# Mutating a nanobody against a Companilactobacillus transcriptional regulator

The target is a transcriptional regulator from Companilactobacillus.

Target sequence: MFSYGKDTIAVAPGATIYEQIVDRKITISDFSQKIGMNKKDTEQLFTGKIEITPEIANKLTKILGIPTTFWLNMEAQYRDDLKQIKLEQKDSGCNFSKIEN

Starting nanobody, numbered sequentially along the chain: QVQLQESGGGLVQAGGSLRLSCAASGNTAYILVTGWYRQAPGKERELVASILVFGSTDYADSVKGRFTISRDNAKNTVYLQMNSLKPEDTAVYYCAAAKGYVYSSSGNGTGRYSYWGQGTQVTVSS

The two are predicted to dock like this:
């Protein structure tokens, strides 16, 4: 097994969202209010547990000025990567971490 | 660039307690997740606990109920309170931080670790 040992990684789109709000000096609390999510749902958005739907992507565009297609494409790639990770974890027979979906 | 400095390691008897500290300095604003990892001799580095910028926590099964991760935002410091220590907890403990939440096929799947401390030794004697 390699040190990292991965065949596929999936980076939650929330990394890009968080970077953008930090750059714009938008607090997490203010972002939660603007996106219409409570604290728990905002955390789940950042960790990729909540899907970026067209509705959420539109709100991200209004808050951050980045087109909805960018967010939707990022989300689609993320979900595809998660699906591939689940297949690789089952095939390996040795799973050190698991995705609940 | 972010610098992480661990402290609080040492020698302790089984059943004892230690509190590790991870002080972060530099451009820390983008850190989404901070975690504690440990590596025992001859073993792979493993996740012990992690904490998100909002305060949500996650723990390895082997330490649940015994270890507590917490953050002091004013001090830019993350703590690992380790209680009911066992000889198998002996390891070098590393603080790590990342700006993104990452899953992988073969890793522990929390955070993509951009920054690492140099480690602090914890030795639990029987």
């Amino acid at each position: 097994m390699f040190s990292y040992g991965k065949d596929t990684i999936a980076v939650a789109p929330g990394a890009t969202i968080y970077e953008q709000i930090v750059d714009r000096k938008i607090t997490i609390s203010d972002f939660s209010q603007k996106i219409g999510m409570n604290k728990k749902d905002t955390e789940q958005l950042f960790t990729g547990k909540i899907e970026i739907t067209p509705e959420i992507a539109n709100k991200l565009t209004k808050i951050l000025g980045i087109p909805t297609t960018f967010w939707l494409n990022m989300e689609a790639q993320y979900r595809d990567d998660l699906k591939q990770i689940k297949l690789e974890q089952k095939d390996s027979g040795c799973n050190f971490s698991k995705i609940e979906n | 660039q972010v610098q992480l400095q661990e402290s609080g390691g040492g020698l302790v008897q089984a059943g004892g307690s230690l509190r590790l500290s991870c002080a972060a300095s530099g451009n820390t604003a983008y850190i989404l997740v901070t975690g504690w990892y440990r590596q025992a001799p001859g073993k792979e580095r493993e996740l012990v606990a992690s904490i998100l910028v909002f305060g949500s926590t996650d723990y390895a099964d082997s330490v649940k109920g015994r270890f507590t991760i917490s953050r002091d935002n004013a001090k830019n410091t993350v703590y690992l309170q380790m209680n009911s220590l066992k000889p198998e907890d002996t390891a070098v403990y590393y603080c790590a931080a990342a700006k993104g939440y990452v899953y992988s096929s073969s890793g522990n799947g929390t955070g993509r670790y951009s920054y690492w401390g140099q480690g602090t030794q914890v030795t639990v004697s029987s």

All structures and binding outcomes here are computed predictions, not measurements.

## Round 1: p.Gly55His

Binder Gly55, in CDR2, only grazes target Glu43. What happens when it becomes histidine?

Predicted affinity decreases sharply, and the starting design stays. No reliable complex emerges, so contacts cannot explain the loss, though a bulky ring may fit this loop poorly.

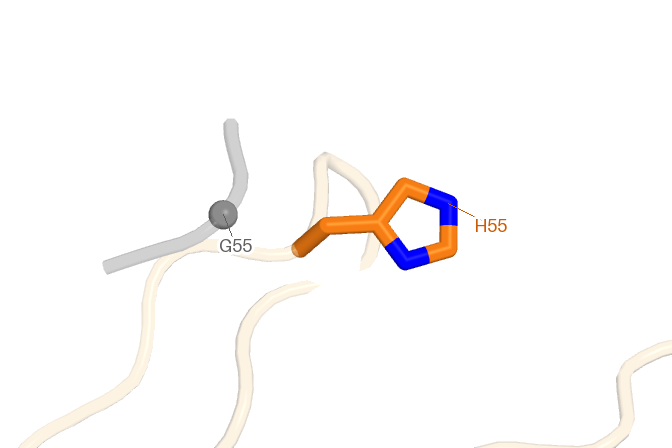
Close-up of p.Gly55His, with the old side chain gray and the new one orange; target residues, blue in other close-ups, are too distant to draw. Each close-up shows one of several predicted models, with close polar atoms joined by dashes; the description keeps to bonds found in a majority of the models.

## Round 2: p.Ser106Leu + p.Gly109Ala

In the binder's CDR3, Ser106 brushes target Phe96 and Gly109 has no lasting contact. What do leucine and alanine do here?

Predicted affinity hardly moves, and neither mutation is kept. Leu106 rests against target Asp7, binder Ser104 gains a hydrogen bond to that aspartate, and binder Ser105 meets target Ile85. Leucine against a charged residue probably offers little hydrophobic benefit.

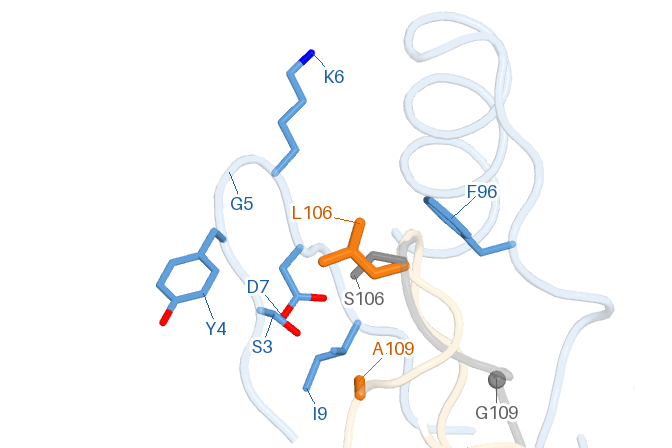
The p.Ser106Leu + p.Gly109Ala sites, with target residues including Asp7, Ile9 and Phe96.

## Round 3: p.Leu32Val + p.Gly107Arg

Binder Leu32, in CDR1, lies against target Tyr18 and Phe46, while Gly107, in CDR3, skims target Phe96. How do valine and arginine fare in their places?

A large decrease in predicted affinity rules out the pair, and the binding mode is uncertain. Valine may be too short to reach the aromatic rings, but the arginine could also be responsible.

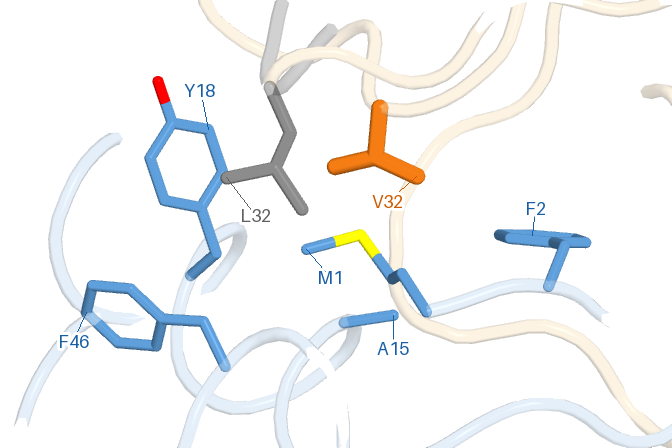
The p.Leu32Val site, with target Ala15, Tyr18 and Phe46.

## Round 4: p.Val53Asn

Binder Val53, in CDR2, nestles against Tyr18 and Ile28, both in target helices. What follows from a similarly sized asparagine?

Predicted affinity decreases steeply, so valine stays. The variant cannot be placed with confidence; a polar amide would probably lose its water here without finding replacement hydrogen bonds.

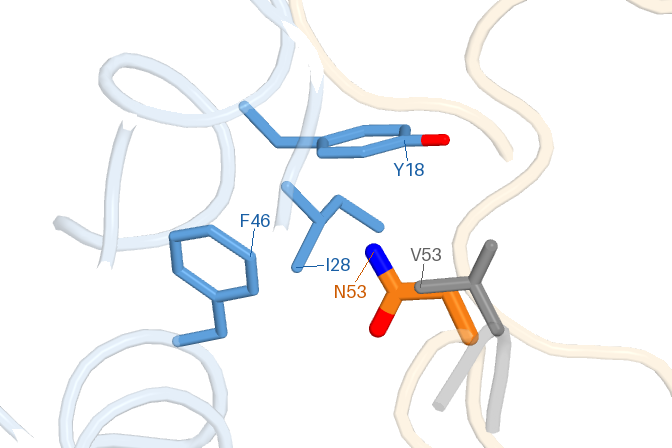
The p.Val53Asn variant laid onto the earlier pose, with target Tyr18, Ile28 and Phe46.

## Round 5: p.Phe54Asp

Binder Phe54, in CDR2, contacts target Ile28, Lys39, Thr42, Glu43 and Phe46, and its backbone hydrogen-bonds to Lys39. How does aspartate compare?

It is dropped after a large decrease in predicted affinity, with no dependable structure. A small, charged side chain presumably cannot cover the helical surface that the ring does, and Glu43 may repel it.

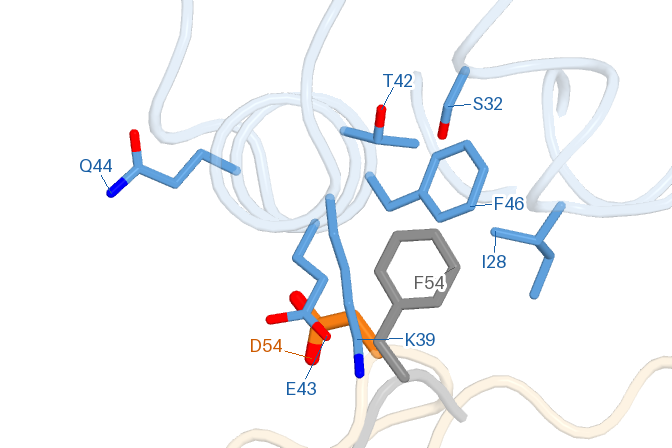
The p.Phe54Asp variant laid onto the earlier pose, with target Ile28, Lys39, Glu43 and Phe46.

## Round 6: p.Ser56Lys

Binder Ser56, in CDR2, hydrogen-bonds to target Glu43. What does a positively charged lysine do opposite this acid?

Predicted affinity decreases, and serine remains. The modelled complex is too uncertain to show a salt bridge. A short hydroxyl side chain may suit the spacing better than a long, flexible one.

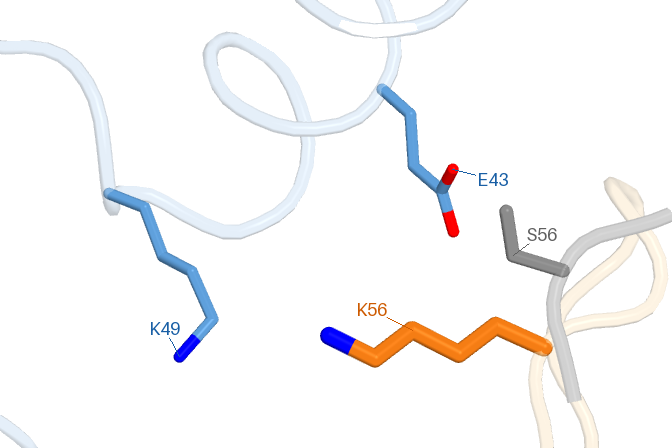
The p.Ser56Lys site, with target Glu43 and Lys49.

## Round 7: p.Gly55Asp

Binder Gly55 still sits at the edge of target Glu43's reach. What if it becomes aspartate?

Predicted affinity increases, making this the best design so far. Asp55 has no stable target contact, though binder Ser105 now meets target Ile85. The contacts do not clearly explain the gain; aspartate may favor a useful loop shape that histidine does not.

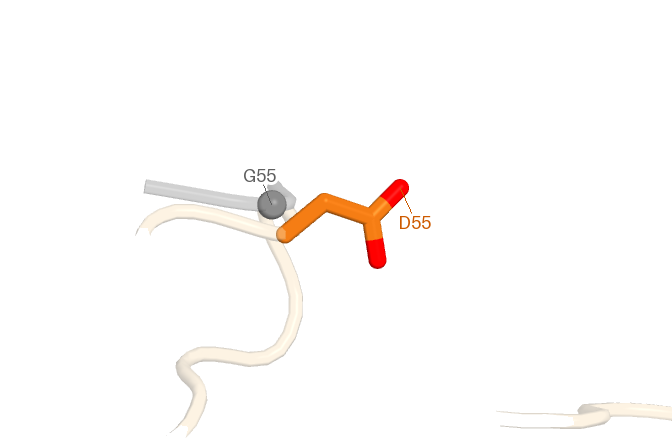
The p.Gly55Asp site, with no target residue near enough to draw.

## Round 8: p.Ala29Asp

Binder Ala29, in CDR1, hydrogen-bonds through its backbone to target Tyr18. Does aspartate make a difference?

Predicted affinity is essentially unchanged, so alanine stays. Asp29 makes the same bond, which probably depends little on the side chain.

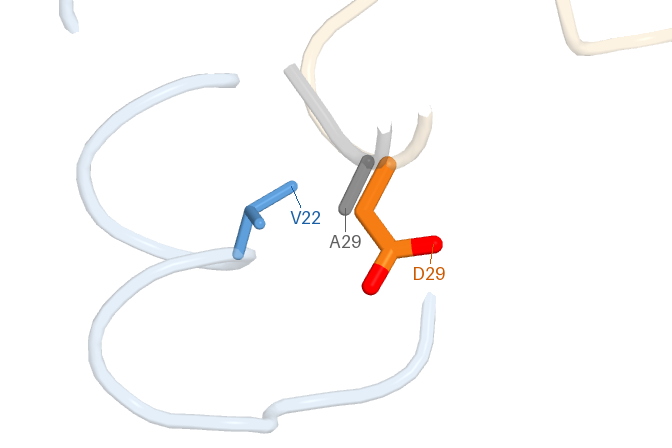
The p.Ala29Asp site, with target Val22.

## Round 9: p.Val53Leu

Binder Val53 touches target Tyr18 and Ile28. How does leucine, also hydrophobic but longer, fare there?

Predicted affinity decreases greatly, and leucine is discarded without a trustworthy pose. Together with the asparagine result, this suggests a site that selects for shape as well as nonpolar character.

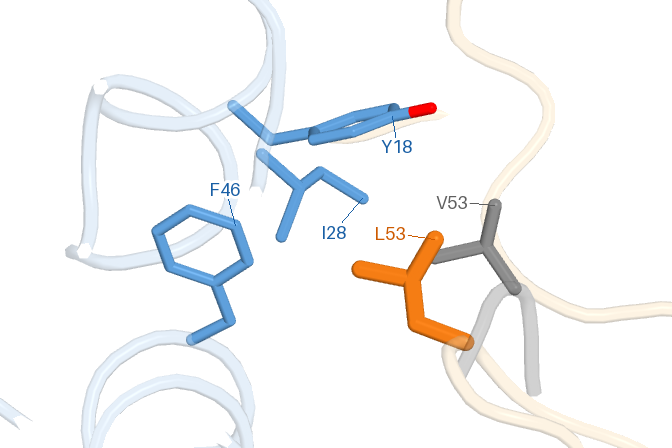
The p.Val53Leu variant laid onto the earlier pose, with target Tyr18, Ile28 and Phe46.

## Round 10: p.Tyr113Arg

Binder Tyr113, in CDR3, makes no persistent target contact. What is the effect of arginine?

The result is a large decrease in predicted affinity, so tyrosine stays. No convincing complex forms, and the contacts offer no explanation. The ring may support CDR3's own conformation.

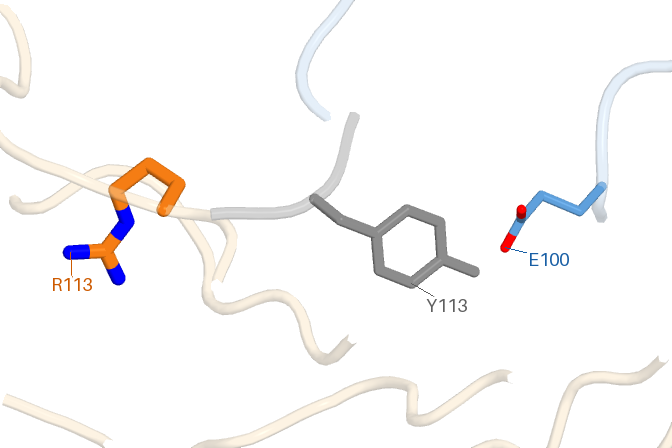
The p.Tyr113Arg variant laid onto the earlier pose, with target Glu100.

## Round 11: p.Tyr103Asp

Binder Tyr103, in CDR3, pairs backbones with target Ala10, hydrogen-bonds to the backbone of target Thr47, and leans on target Tyr78 and Leu82. What does aspartate change?

Predicted affinity stays about level, and the mutation is not kept. Asp103 retains the Ala10 pairing and Leu82 contact and hydrogen-bonds to Tyr78. The Thr47 bond goes, as do binder Ala29's bond to target Tyr18 and binder Leu52's contact with Thr47. Backbone pairing may matter more here than the ring.

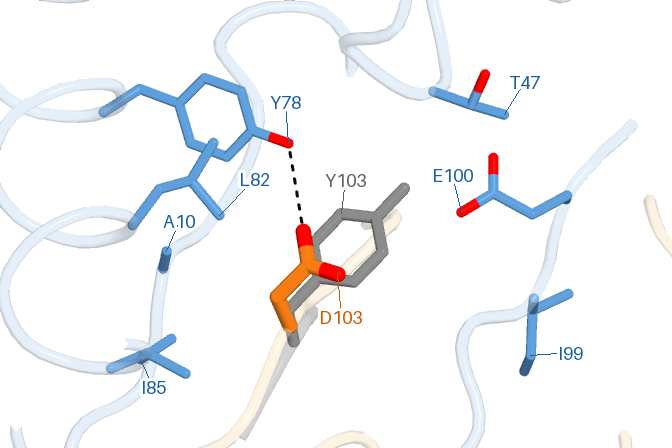
The p.Tyr103Asp site, with target Ala10, Thr47, Tyr78 and Leu82.

## Round 12: p.Ser56Thr + p.Gly111Asn

Binder Ser56 hydrogen-bonds to target Glu43, while Gly111, in CDR3, has no regular target partner. What comes of threonine and asparagine?

Predicted affinity increases greatly, and both join Asp55 in the best design so far. Thr56 keeps the bond and also presses against Glu43, while Asn111 makes no lasting contact. Threonine's extra methyl group is a plausible cause, but neither mutation is tested alone.

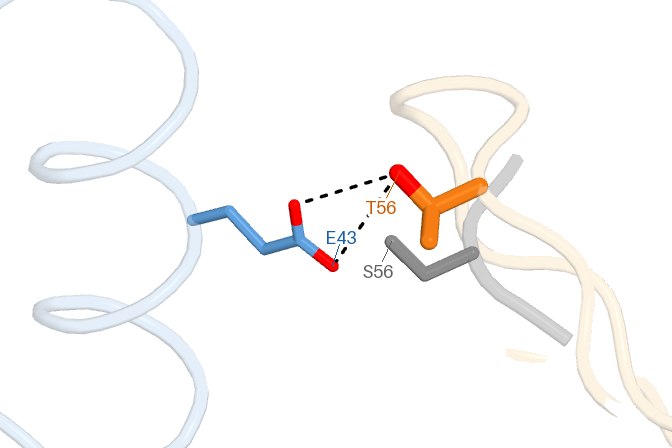
The p.Ser56Thr site, with target Glu43.

## Round 13: p.Gly100Arg + p.Tyr103Pro

In the binder's CDR3, Gly100 grazes target Ala15, and Tyr103 pairs with target Ala10 while contacting Thr47, Tyr78 and Leu82. How do arginine and proline fare?

Predicted affinity decreases sharply, and both are dropped. No pose is reliable, but proline lacks a backbone NH and could disrupt the strand pairing that aspartate preserves. Crowding by arginine may also contribute.

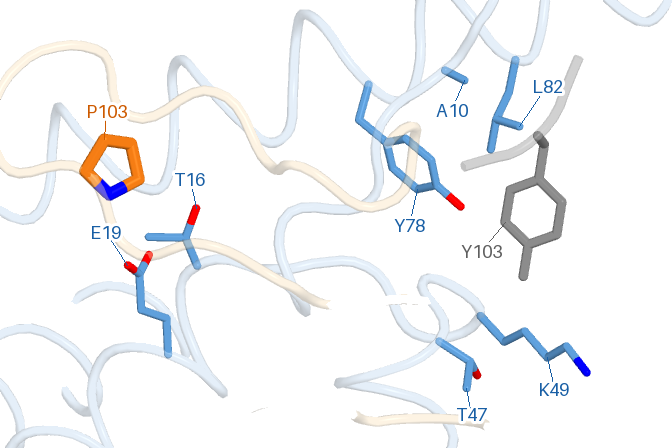
The p.Tyr103Pro site laid onto the earlier pose, with target Ala10, Thr47, Tyr78 and Leu82.

## Round 14: p.Phe54Tyr + p.Ser105Thr

Binder Phe54 sits among target Ile28, Lys39, Thr42, Glu43 and Phe46. Binder Ser105, in CDR3, pairs with target Thr8 and hydrogen-bonds to target Asp7, Glu88 and Gln89. What happens when they gain a hydroxyl and a methyl group, respectively?

A steep decrease in predicted affinity excludes the pair and leaves the binding geometry unresolved. Either site may lack room for the addition, and their effects cannot be separated.

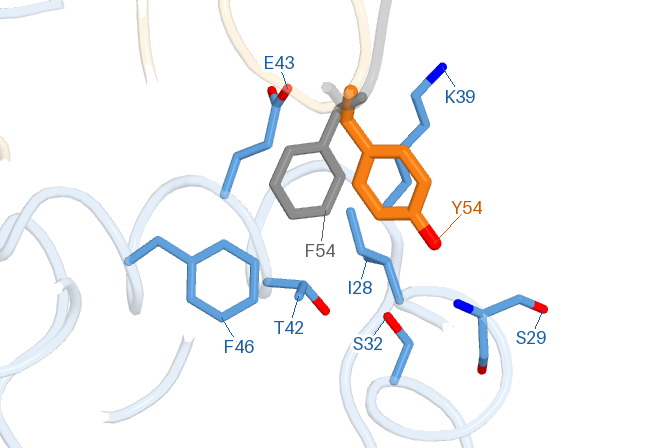
The p.Phe54Tyr site, with target Ile28, Lys39, Thr42 and Phe46.

## Round 15: p.Gly107Pro

In the best design so far, binder Gly107 has no consistent target contact. What does rigid proline do at this CDR3 position?

Predicted affinity increases, and proline is carried forward. It lies against target Phe96, and binder Asn111 now reaches target Ile9, although binder Phe54 loses its backbone bond to target Lys39. Proline probably both stiffens the loop and offers nonpolar surface to the aromatic ring.

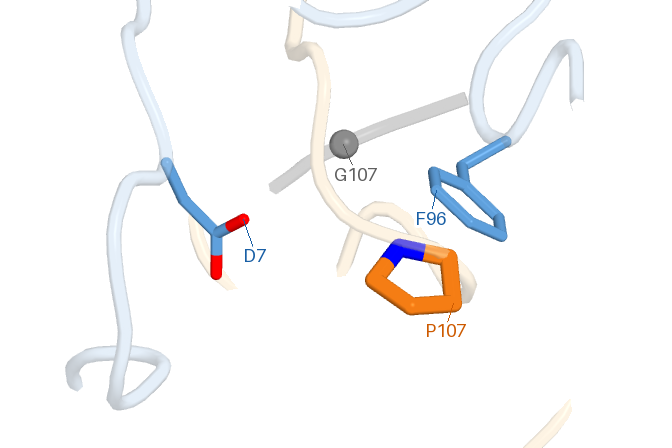
The p.Gly107Pro site, with the old binder laid onto the new pose beside target Asp7 and Phe96.

## Round 16: p.Leu32Phe

Binder Leu32 touches target Tyr18 and Phe46. How does the larger phenylalanine compare?

An increase in predicted affinity makes this the best design so far. Phe32 keeps both aromatic partners and extends to target Thr47. It likely fills the space better, consistent with the loss in the round that includes valine here.

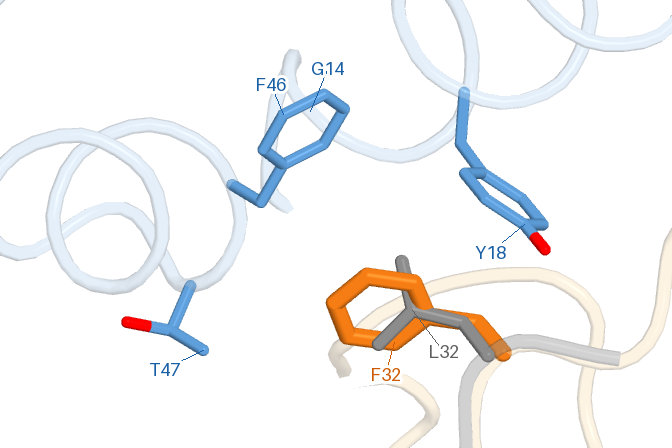
The p.Leu32Phe site, with target Tyr18, Phe46 and Thr47.

## Round 17: p.Ser105Gly

Binder Ser105 now hydrogen-bonds to target Glu88 and the backbones of Lys6 and Thr8, and rests against target Ile85 and Glu88. What follows from removing its side chain?

Predicted affinity holds about steady, and serine stays. Gly105 preserves the backbone pairing with Thr8, and binder Ser106 gains one with Lys6, which may offset the lost side-chain contacts.

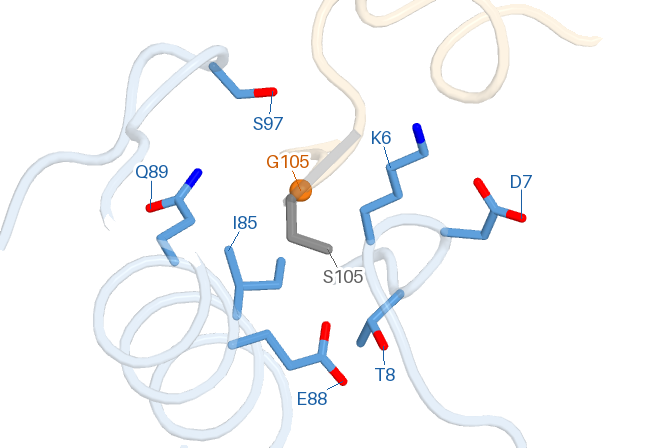
The p.Ser105Gly site, with target Lys6, Thr8, Ile85 and Glu88.

## Round 18: p.Lys99Arg + p.Val102Ile

In the binder's CDR3, Lys99 lightly touches target Ala15 and Tyr18, while Val102 lies on target Ile9 and Val11. What do arginine and isoleucine bring?

Predicted affinity changes little, and neither is adopted. Arg99 forms a salt bridge with target Glu19, and Ile102 keeps valine's partners. The cost of stripping water from the charges may cancel the bridge's benefit.

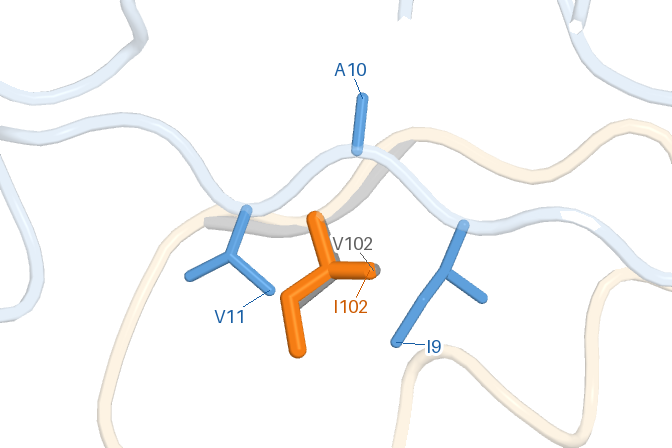
The p.Val102Ile site, with target Ile9, Ala10 and Val11.

## The design with p.Leu32Phe + p.Gly55Asp + p.Ser56Thr + p.Gly107Pro + p.Gly111Asn

The best design overall comes from round 16, with predicted affinity far above that of the start.

Final sequence: QVQLQESGGGLVQAGGSLRLSCAASGNTAYIFVTGWYRQAPGKERELVASILVFDTTDYADSVKGRFTISRDNAKNTVYLQMNSLKPEDTAVYYCAAAKGYVYSSSPNGTNRYSYWGQGTQVTVSS

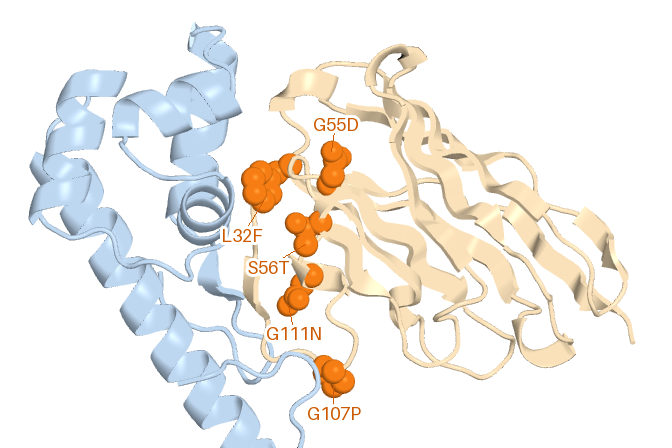
The whole final complex, with the target pale blue, the binder pale orange and side chains that differ from the start as orange spheres.

Against the target's Tyr18, Ile28 and Phe46, the predictions favor closely fitted hydrophobic side chains: binder Phe32, Val53 and Phe54. Nearby, binder Tyr30, never varied, contacts target Glu19, Val22 and Asp23, and a short hydroxyl side chain at binder position 56 suits target Glu43.

In CDR3, the predictions favor a backbone that pairs binder positions 101, 103 and 105 with target Ala12, Ala10 and Thr8, with some side-chain freedom at 103 and 105. They also favor binder Pro107 against target Phe96, and binder Asp55 and Tyr113 despite their lack of stable target contacts.

On the binder, they argue against asparagine or leucine at 53, aspartate at 54, histidine at 55, lysine at 56 and arginine at 113. Valine at 32, tyrosine at 54 and proline at 103 are also suspect, though each is tested only alongside another mutation.